# Nanobody substitutions at the interface with a DUF2000 protein

The target was a DUF2000 domain-containing protein from Pseudomonadota.

Target sequence: MSHRCVLIINPALPTGLIANTAAVLALGIGKLQPDINGPLITDSEGLLHQGITQLPLPILAADVERLHSLRQQAAELVPDLQVVDFCQEAQTARSYEQYSERLAQDGRHLTYHGLLLFGPKALVTSLSGNLPLLK

Starting nanobody, numbered sequentially: QVQLVESGGGLVQPGGSLRLSCAASGFPLRFYTSSWVRQAPGEGFEWVSSILPDGSTEDGDSAKGRFTTSRDDAKNTLYLQMSNLQPEDTGVYYCATSLHYQFEERLVSWGQGTQVTVSS

This is the structural model for those sequences.
């Protein structure tokens, strides 16, 4: 059964924040699923290159309201689906502790910048199949 | 082009009021922390106030009770409403934007400034 990995990011974010969001999401799944990355490679000059993803990582677009809805729907598919999220509350926190405190205080009104979905193709597609590519 | 342009400065008498504007182009302010910073002649920069992406504000000691920072996302413009101005408020007022990168804030852009002079 083939697995898919997609990112879904708010296209209204400035370019730097889109890039940062993708990086944060990718780090999260990289820890949860380290086998996504391939092995170390030596090039023809003897230089070592760290392994990178072996899976396609398409980036899809969804606005803030859709991201919030998708995050709630994705939670119902855990643990068969793995979900990484990134929100403004995390982005602007002064520490991981402050981020944790914000989530404890009000998890219902988070402003998501992006999500990453990893799992069986059918599950990933059920949530993301209607979304356009981020351009 | 990413640009910040301040306006609204001028000469005002002590006790007077001014509203400064900072028009942003090339990027949407609502995702950045936006700040007012001022510099008196021959002195260093002093932070005046900031407005965060969620709309909350933080004020420096000089701003508390007298200055109000706001952001109009539709016009992509930052404002500083100043009241009860005194001669020590004289200086060049700059707007600046910064982006948060989890636990760290980085300056992104800085305007040319607008002169505020408070004198009788």
């Amino acid at each position: 059964m083939s697995h898919r990995c997609v990112l879904i990011i708010n296209p209204a974010l400035p370019t730097g924040l889109i890039a940062n969001t993708a990086a944060v999401l990718a780090l999260g799944i990289g820890k949860l699923q380290p086998d996504i990355n391939g092995p170390l490679i030596t090039d023809s000059e003897g230089l070592l290159h760290q392994g990178i993803t072996q899976l396609p990582l398409p980036i899809l677009a969804a606005d803030v309201e859709r991201l919030h809805s998708l995050r709630q729907q994705a939670a119902e598919l855990v643990p068969d689906l793995q979900v990484v999220d990134f929100c403004q509350e995390a982005q602007t926190a002064r520490s991981y502790e402050q981020y944790s405190e914000r989530l404890a205080q009000d998890g219902r009104h988070l402003t998501y910048h992006g999500l990453l979905l990893f799992g069986p193709k059918a599950l990933v597609t059920s949530l993301s199949g209607n979304l356009p590519l981020l351009k | 082009q990413v640009q910040l342009v301040e306006s609204g400065g001028g000469l005002v008498q002590p006790g007077g009021s001014l509203r400064l504007s900072c028009a942003a182009s090339g990027f949407p302010l609502r995702f950045y922390t936006s700040s007012w910073v001022r510099q008196a002649p021959g002195e260093g920069f002093e932070w005046v106030s900031s407005i965060l992406p969620d709309g909350s504000t933080e004020d420096g000691d000089s701003a508390k009770g007298r200055f109000t920072t706001s952001r109009d996302d539709a016009k992509n413009t930052l404002y500083l409403q100043m009241s009860n101005l005194q001669p020590e408020d004289t200086g060049v007022y700059y707007c600046a934007t910064s982006l948060h990168y989890q636990f760290e804030e980085r300056l992104v852009s800085w305007g040319q400034g607008t002169q505020v002079t408070v004198s009788s």

All structures and binding outcomes below were predicted by computation, and none was measured.

## CDR3 and the target's 91–99 segment

Trial 1, Asp54→Glu/Phe103→Gln, ranked far lower than the starting nanobody. In CDR3, Phe103 had lain along target Ala93, Arg94, Ser95 and Tyr96, with a main-chain hydrogen bond to Ala93, whereas Asp54 in CDR2 only grazed target Gln88. The variant could not be placed reliably, plausibly because glutamine lacks the broad packing surface of a ring.

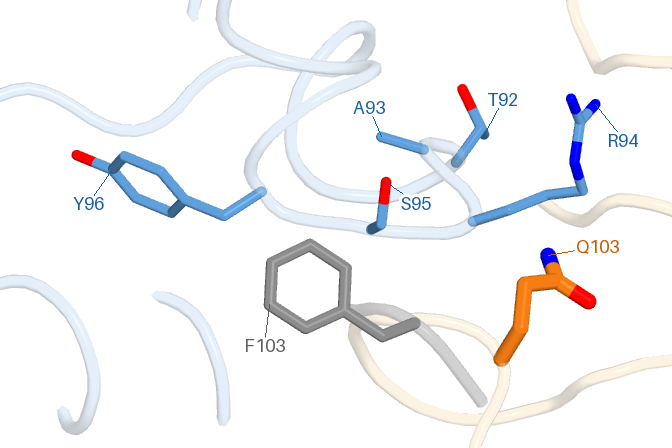
Phe103→Gln near target Ala93, Arg94 and Tyr96, with the old side chain in gray, the new in orange and target residues in blue. The close-ups each come from a single predicted structure, whose polar contacts are dashed; the discussion ignores those that don't recur across predictions.

Trial 2, Tyr32→Phe/Tyr101→Gly/Phe103→Leu, gave a large predicted loss. Tyr32 in CDR1 had touched target Pro14, and Tyr101 had rested against target Asn20. No dependable complex emerged; removing two CDR3 rings together may have left too little contact surface.

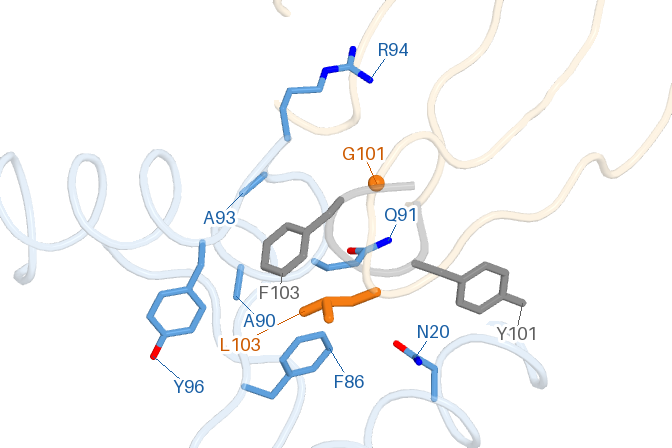
Phe103→Leu and Tyr101→Gly, overlaid on the earlier pose near target Asn20, Ala93 and Tyr96.

In trial 3, Glu104→Val/Glu105→Pro came out behind in the prediction. Neither CDR3 position contacted the target consistently, before or after. Nearby His100 lost its hydrogen bond to target Gln91 and its packing against Thr92, although binder Phe31 and Tyr101 gained contacts. Proline's restricted backbone may have shifted the loop.

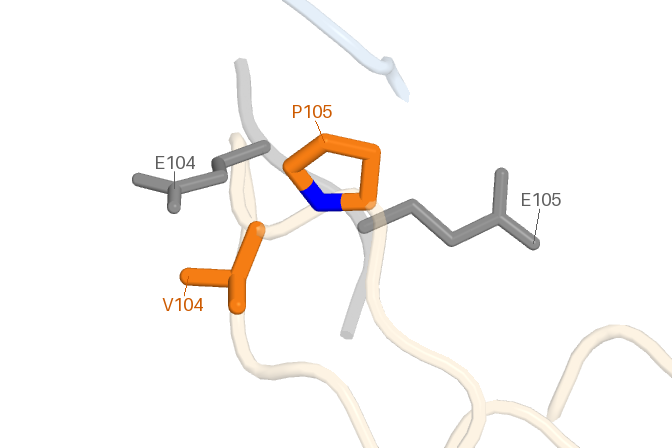
Glu105→Pro and Glu104→Val, with the old binder overlaid on the new pose and no target residue close enough to draw.

Trial 4, Leu99→Val/Phe103→Trp, ranked higher. Val99 settled against target Leu17, which leucine had only brushed. Trp103 kept the packing along target residues 93–96, and its larger ring system also reached target Tyr99. Binder Glu58 gained a salt bridge to target Arg94. These additions apparently outweighed the loss of main-chain hydrogen bonds from binder positions 102 and 103, and the variant became the parent sequence.

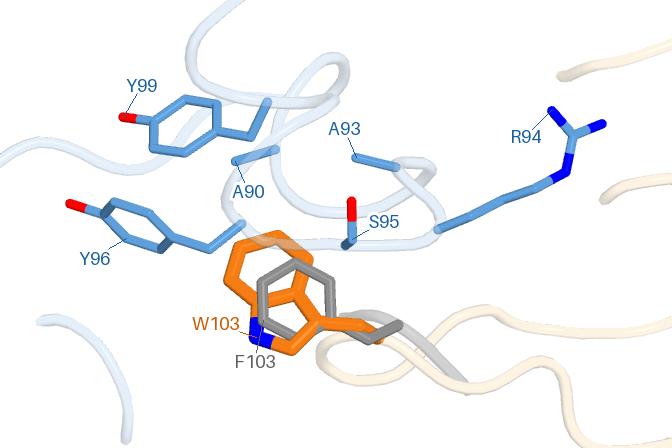
Phe103→Trp near target Ala93, Arg94, Tyr96 and Tyr99.

## CDR1 and CDR2 near target Pro14 and Thr92

Trial 5, Phe31→Met/Pro53→Asn, was predicted to weaken binding. Phe31 had covered a nonpolar target patch of Ala12, Leu13, Pro14 and Leu17, of which the narrower methionine retained Leu13 and Pro14. Asn53 met target Gln88, where proline had met Thr92. Either change could account for the loss.

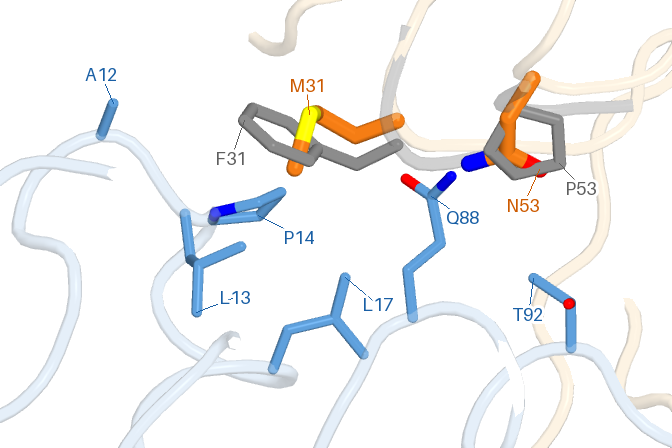
Phe31→Met and Pro53→Asn near target Pro14, Leu17, Gln88 and Thr92.

## CDR3 and the target helix bearing Leu17 and Asn20

Trial 6, Tyr101→Phe/Trp103→Phe, ranked lower than the parent sequence. Phe101 stayed on target Asn20 but left Leu17, and Phe103 no longer packed against target Ala93 or Tyr99. Binder Gln102 recovered its main-chain bond to target Gln91, which apparently did not compensate for the smaller side chains.

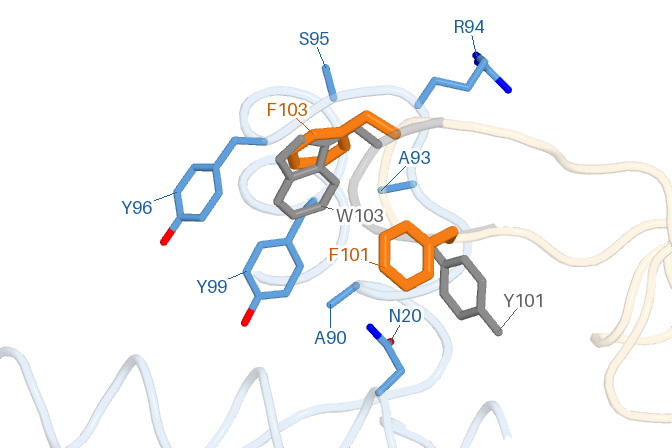
Trp103→Phe and Tyr101→Phe near target Asn20, Ala93, Tyr96 and Tyr99.

With His100→Tyr/Gln102→Ile, trial 7 came out far behind. His100 had made a backbone hydrogen bond to target Gln91 and touched Thr92, whereas tyrosine found no stable partner in this variant. Ile102 still lay against target Phe86, but its hydrocarbon side chain could not replace glutamine's hydrogen bond to target Asn20.

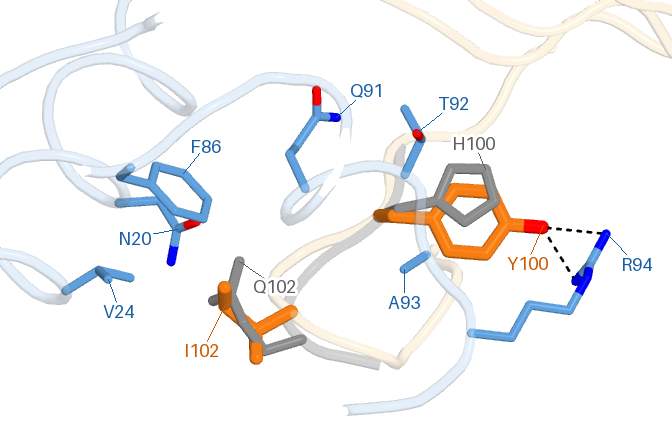
Gln102→Ile and His100→Tyr near target Asn20, Phe86, Gln91 and Thr92.

Trial 8, Val99→His/Tyr101→Thr, produced a predicted loss. Both original residues had touched target Leu17, and Tyr101 also Asn20; neither replacement held a contact. Threonine was probably too short to reach the helix. Between them, His100 lost its hold on target Gln91 and Thr92, while binder Phe31 gained a backbone bond to Gln91.

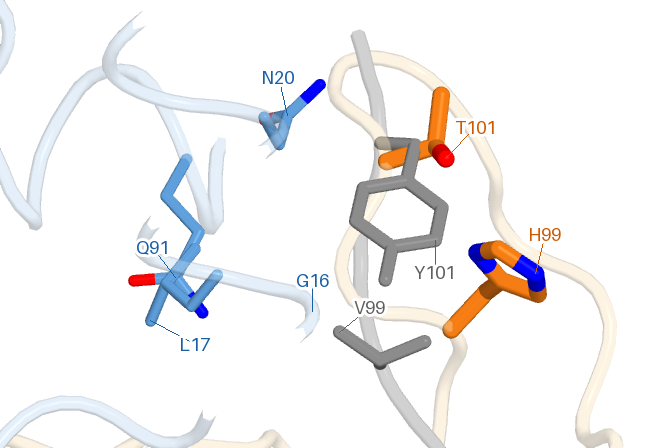
Tyr101→Thr and Val99→His near target Gly16, Leu17, Asn20 and Gln91.

## The face formed by all three CDRs

In trial 9, Phe31→His/Pro53→Trp/Val99→Ile ranked lower. The more polar His31 kept only target Pro14, while Trp53 took over the nonpolar patch and hydrogen-bonded to target Gln88. Ile99 scarcely reached target Leu17, and the binder lost its Tyr32 contact and Glu58 salt bridge. Covering the patch from CDR2 seemingly did not offset these losses, even with new His100 bonds to the target backbone.

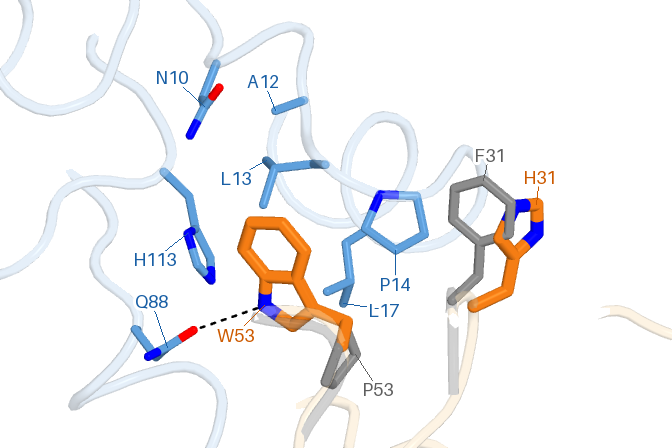
Pro53→Trp and Phe31→His near target Pro14, Leu17 and Gln88, with the old binder overlaid on the new pose.

Trial 10, Glu58→Tyr/Tyr101→Val/Gln102→His, was predicted to weaken binding greatly. It removed the charge paired with target Arg94, the ring against target Leu17 and Asn20, and the amide bonded to Asn20. The resulting pose was too uncertain to interpret.

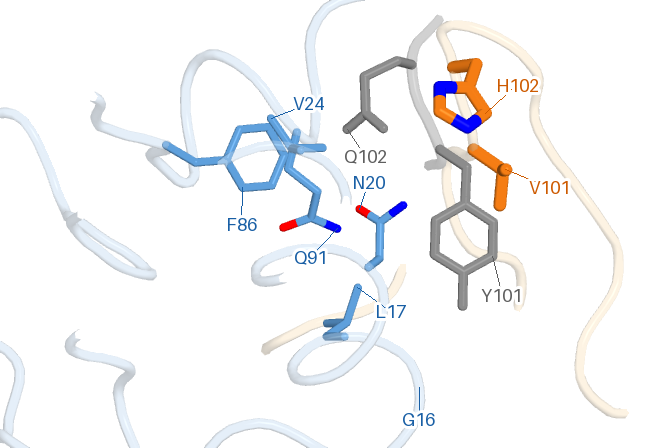
Gln102→His and Tyr101→Val near target Leu17, Asn20 and Phe86.

Phe31→Ala/Tyr101→Pro/Gln102→Leu, in trial 11, fell far behind the parent sequence. No reliable binding mode was found. Alanine and proline offer much less surface than the rings that had met target Leu17, and a leucine side chain cannot hydrogen-bond to target Asn20, so each may have contributed.

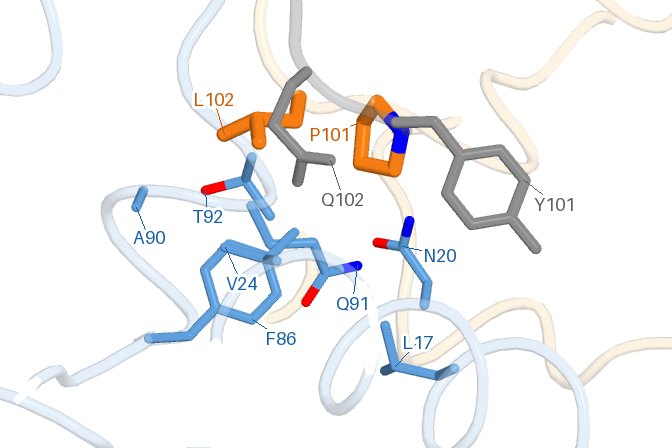
Gln102→Leu and Tyr101→Pro near target Leu17, Asn20, Phe86 and Gln91.

Trial 12, Pro28→Tyr/Phe31→Leu/Val99→Asn, ranked far lower. Pro28 in CDR1 had made no lasting contact, whereas Phe31 and Val99 had both touched target Leu17. A polar asparagine beside that leucine, or a reshaped CDR1, could be responsible, but there was no trustworthy pose to distinguish them.

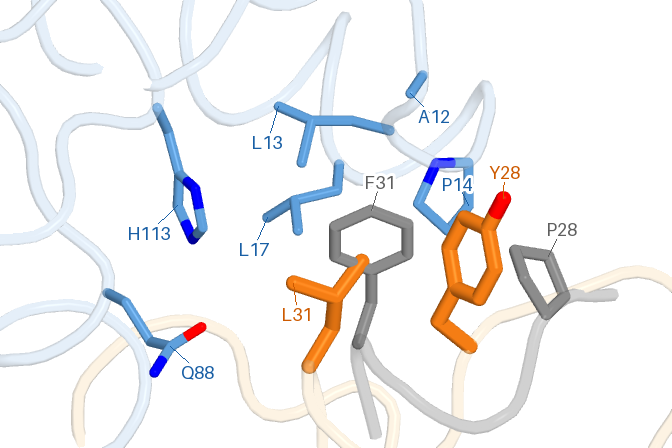
Phe31→Leu and Pro28→Tyr near target Leu13, Pro14, Leu17 and Gln88.

For trial 13, Gln102→Ile/Trp103→Val, the predicted loss was large. The amide bonded to target Asn20 and the indole extending to target Tyr99 both gave way to compact aliphatic groups. These probably could fill neither role, and the binder's placement was unresolved.

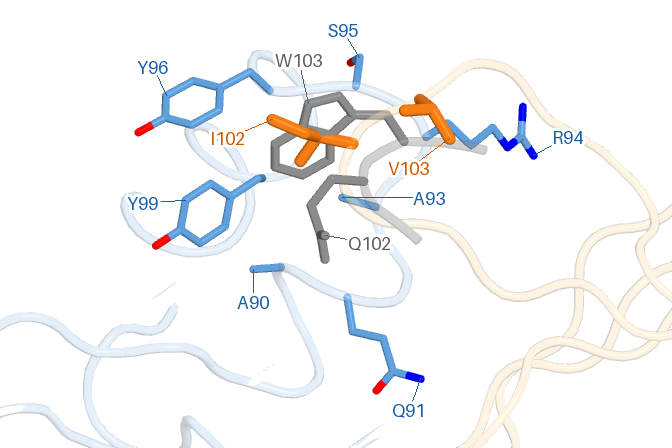
Trp103→Val and Gln102→Ile near target Gln91, Ala93, Tyr96 and Tyr99.

## The surface around target Gln88, Gln91 and Arg94

Trial 14, Phe31→Leu/Glu58→Asp/Gln102→Met, came out behind. Leu31 kept target Leu17, exchanged target residues 12–14 for Gln88 and His113, and made a backbone hydrogen bond to Gln91. The shorter Asp58 lost the salt bridge to target Arg94. Met102 kept target Phe86 and gained a main-chain bond to Gln91 but lost the bond to Asn20, while Trp103 slipped off target Ala93 and Tyr99.

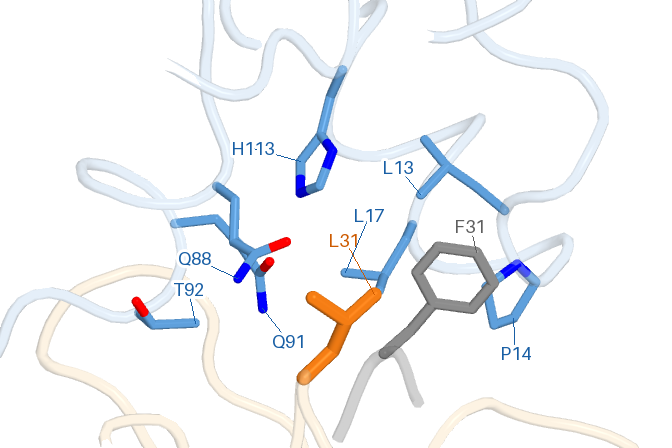
Phe31→Leu near target Leu17, Gln88, Gln91 and His113.

Trial 15, Phe31→Leu/Tyr32→Gly/His100→Tyr, came out ahead in the prediction. Leu31 made the same contacts as in trial 14. Tyr100 gave up histidine's contacts with target Gln91 and Thr92 to pack against and hydrogen-bond with target Arg94, a partner suited to a ring bearing a hydroxyl. Gly32 left target Pro14, which binder Phe27 now touched. Val99 and Gln102 lost their packing on target Leu17 and Phe86, respectively. Because Leu31 and Tyr100 had each appeared in lower-ranked variants, their value probably depended on context, perhaps including the room left by glycine. This variant became the parent sequence.

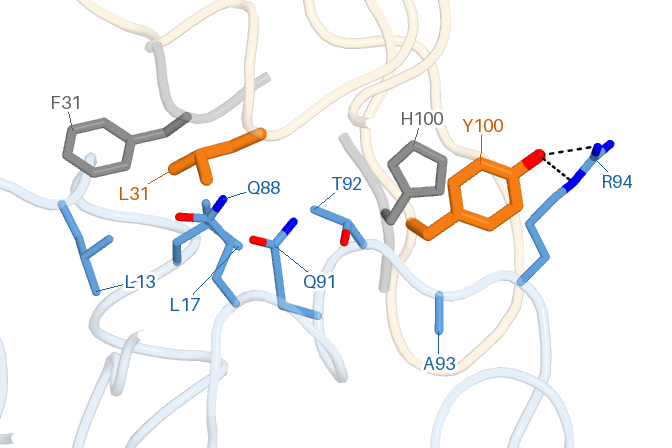
Phe31→Leu and His100→Tyr near target Leu17, Gln88, Gln91 and Arg94.

Trial 16, Leu31→Phe/Tyr101→Phe/Trp103→Phe, ranked far below the new parent sequence. Phe31 returned to target residues 12–14, abandoning Gln88, Gln91 and His113, and Phe103 fell short of target Tyr99. Added contacts from binder positions 100–102 apparently did not make up the difference.

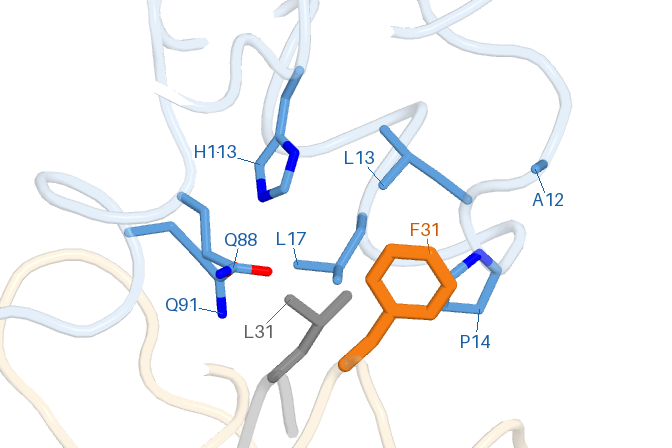
Leu31→Phe near target Pro14, Leu17, Gln88 and His113.

In trial 17, Arg30→Lys/Leu31→Phe/Tyr100→His gave a predicted loss. CDR1 position 30 remained peripheral, and Phe31 again shifted toward target Pro14. His100 exchanged target Arg94 for Gln91 and Thr92, and Gln102 lost contact with target Val24. Although Val99 and Tyr101 regained target Leu17, the result suggested a preference for Leu31 with Tyr100 in this background.

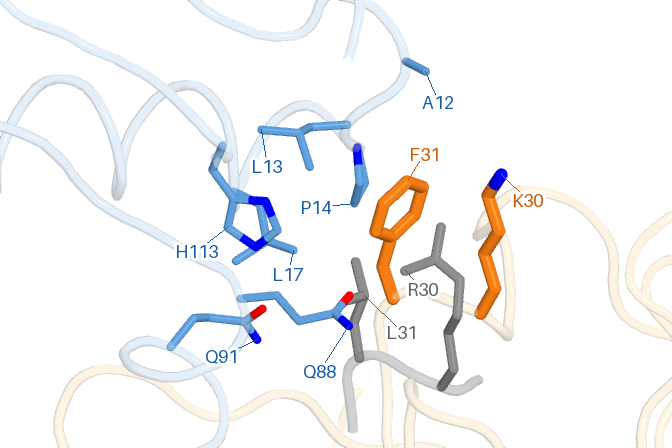
Leu31→Phe and Arg30→Lys near target Pro14, Leu17, Gln88 and Gln91.

## The whole interface

The best design came from trial 15 and ranked far higher than the start, with a confidently predicted interface. It carried Phe31→Leu/Tyr32→Gly/Leu99→Val/His100→Tyr/Phe103→Trp.

Final sequence: QVQLVESGGGLVQPGGSLRLSCAASGFPLRLGTSSWVRQAPGEGFEWVSSILPDGSTEDGDSAKGRFTTSRDDAKNTLYLQMSNLQPEDTGVYYCATSVYYQWEERLVSWGQGTQVTVSS

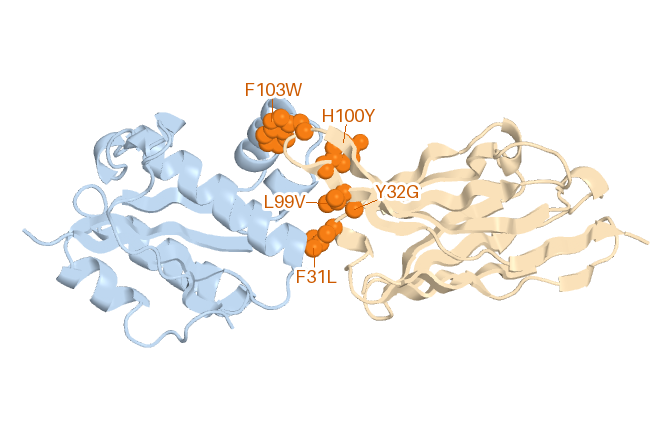
The final complex, with the target in pale blue, the binder in pale orange and side chains differing from the start as orange spheres.

No substitution was tested alone, so preferences at single positions are inferred. In CDR3, the predictions favored a large aromatic at 103, with tryptophan spanning target residues 93–96 and Tyr99. They also favored Tyr101 packed against target Asn20, and the Gln102 amide hydrogen-bonded to that same residue beside target Val24. Tyr100 on target Arg94 was favored in combination with a small Gly32 and an aliphatic Leu31 against target Leu17, Gln88 and His113. Nonpolar Phe27 and Pro28 covered target Pro14, and Pro53 met target Thr92.

The predictions disfavored every variant that shrank the side chain at binder position 103, replaced Tyr101, Gln102, Pro53 or Glu58, or put a polar residue at 99. They also cautioned against valine and proline at 104 and 105, even though those positions lay outside the contact surface.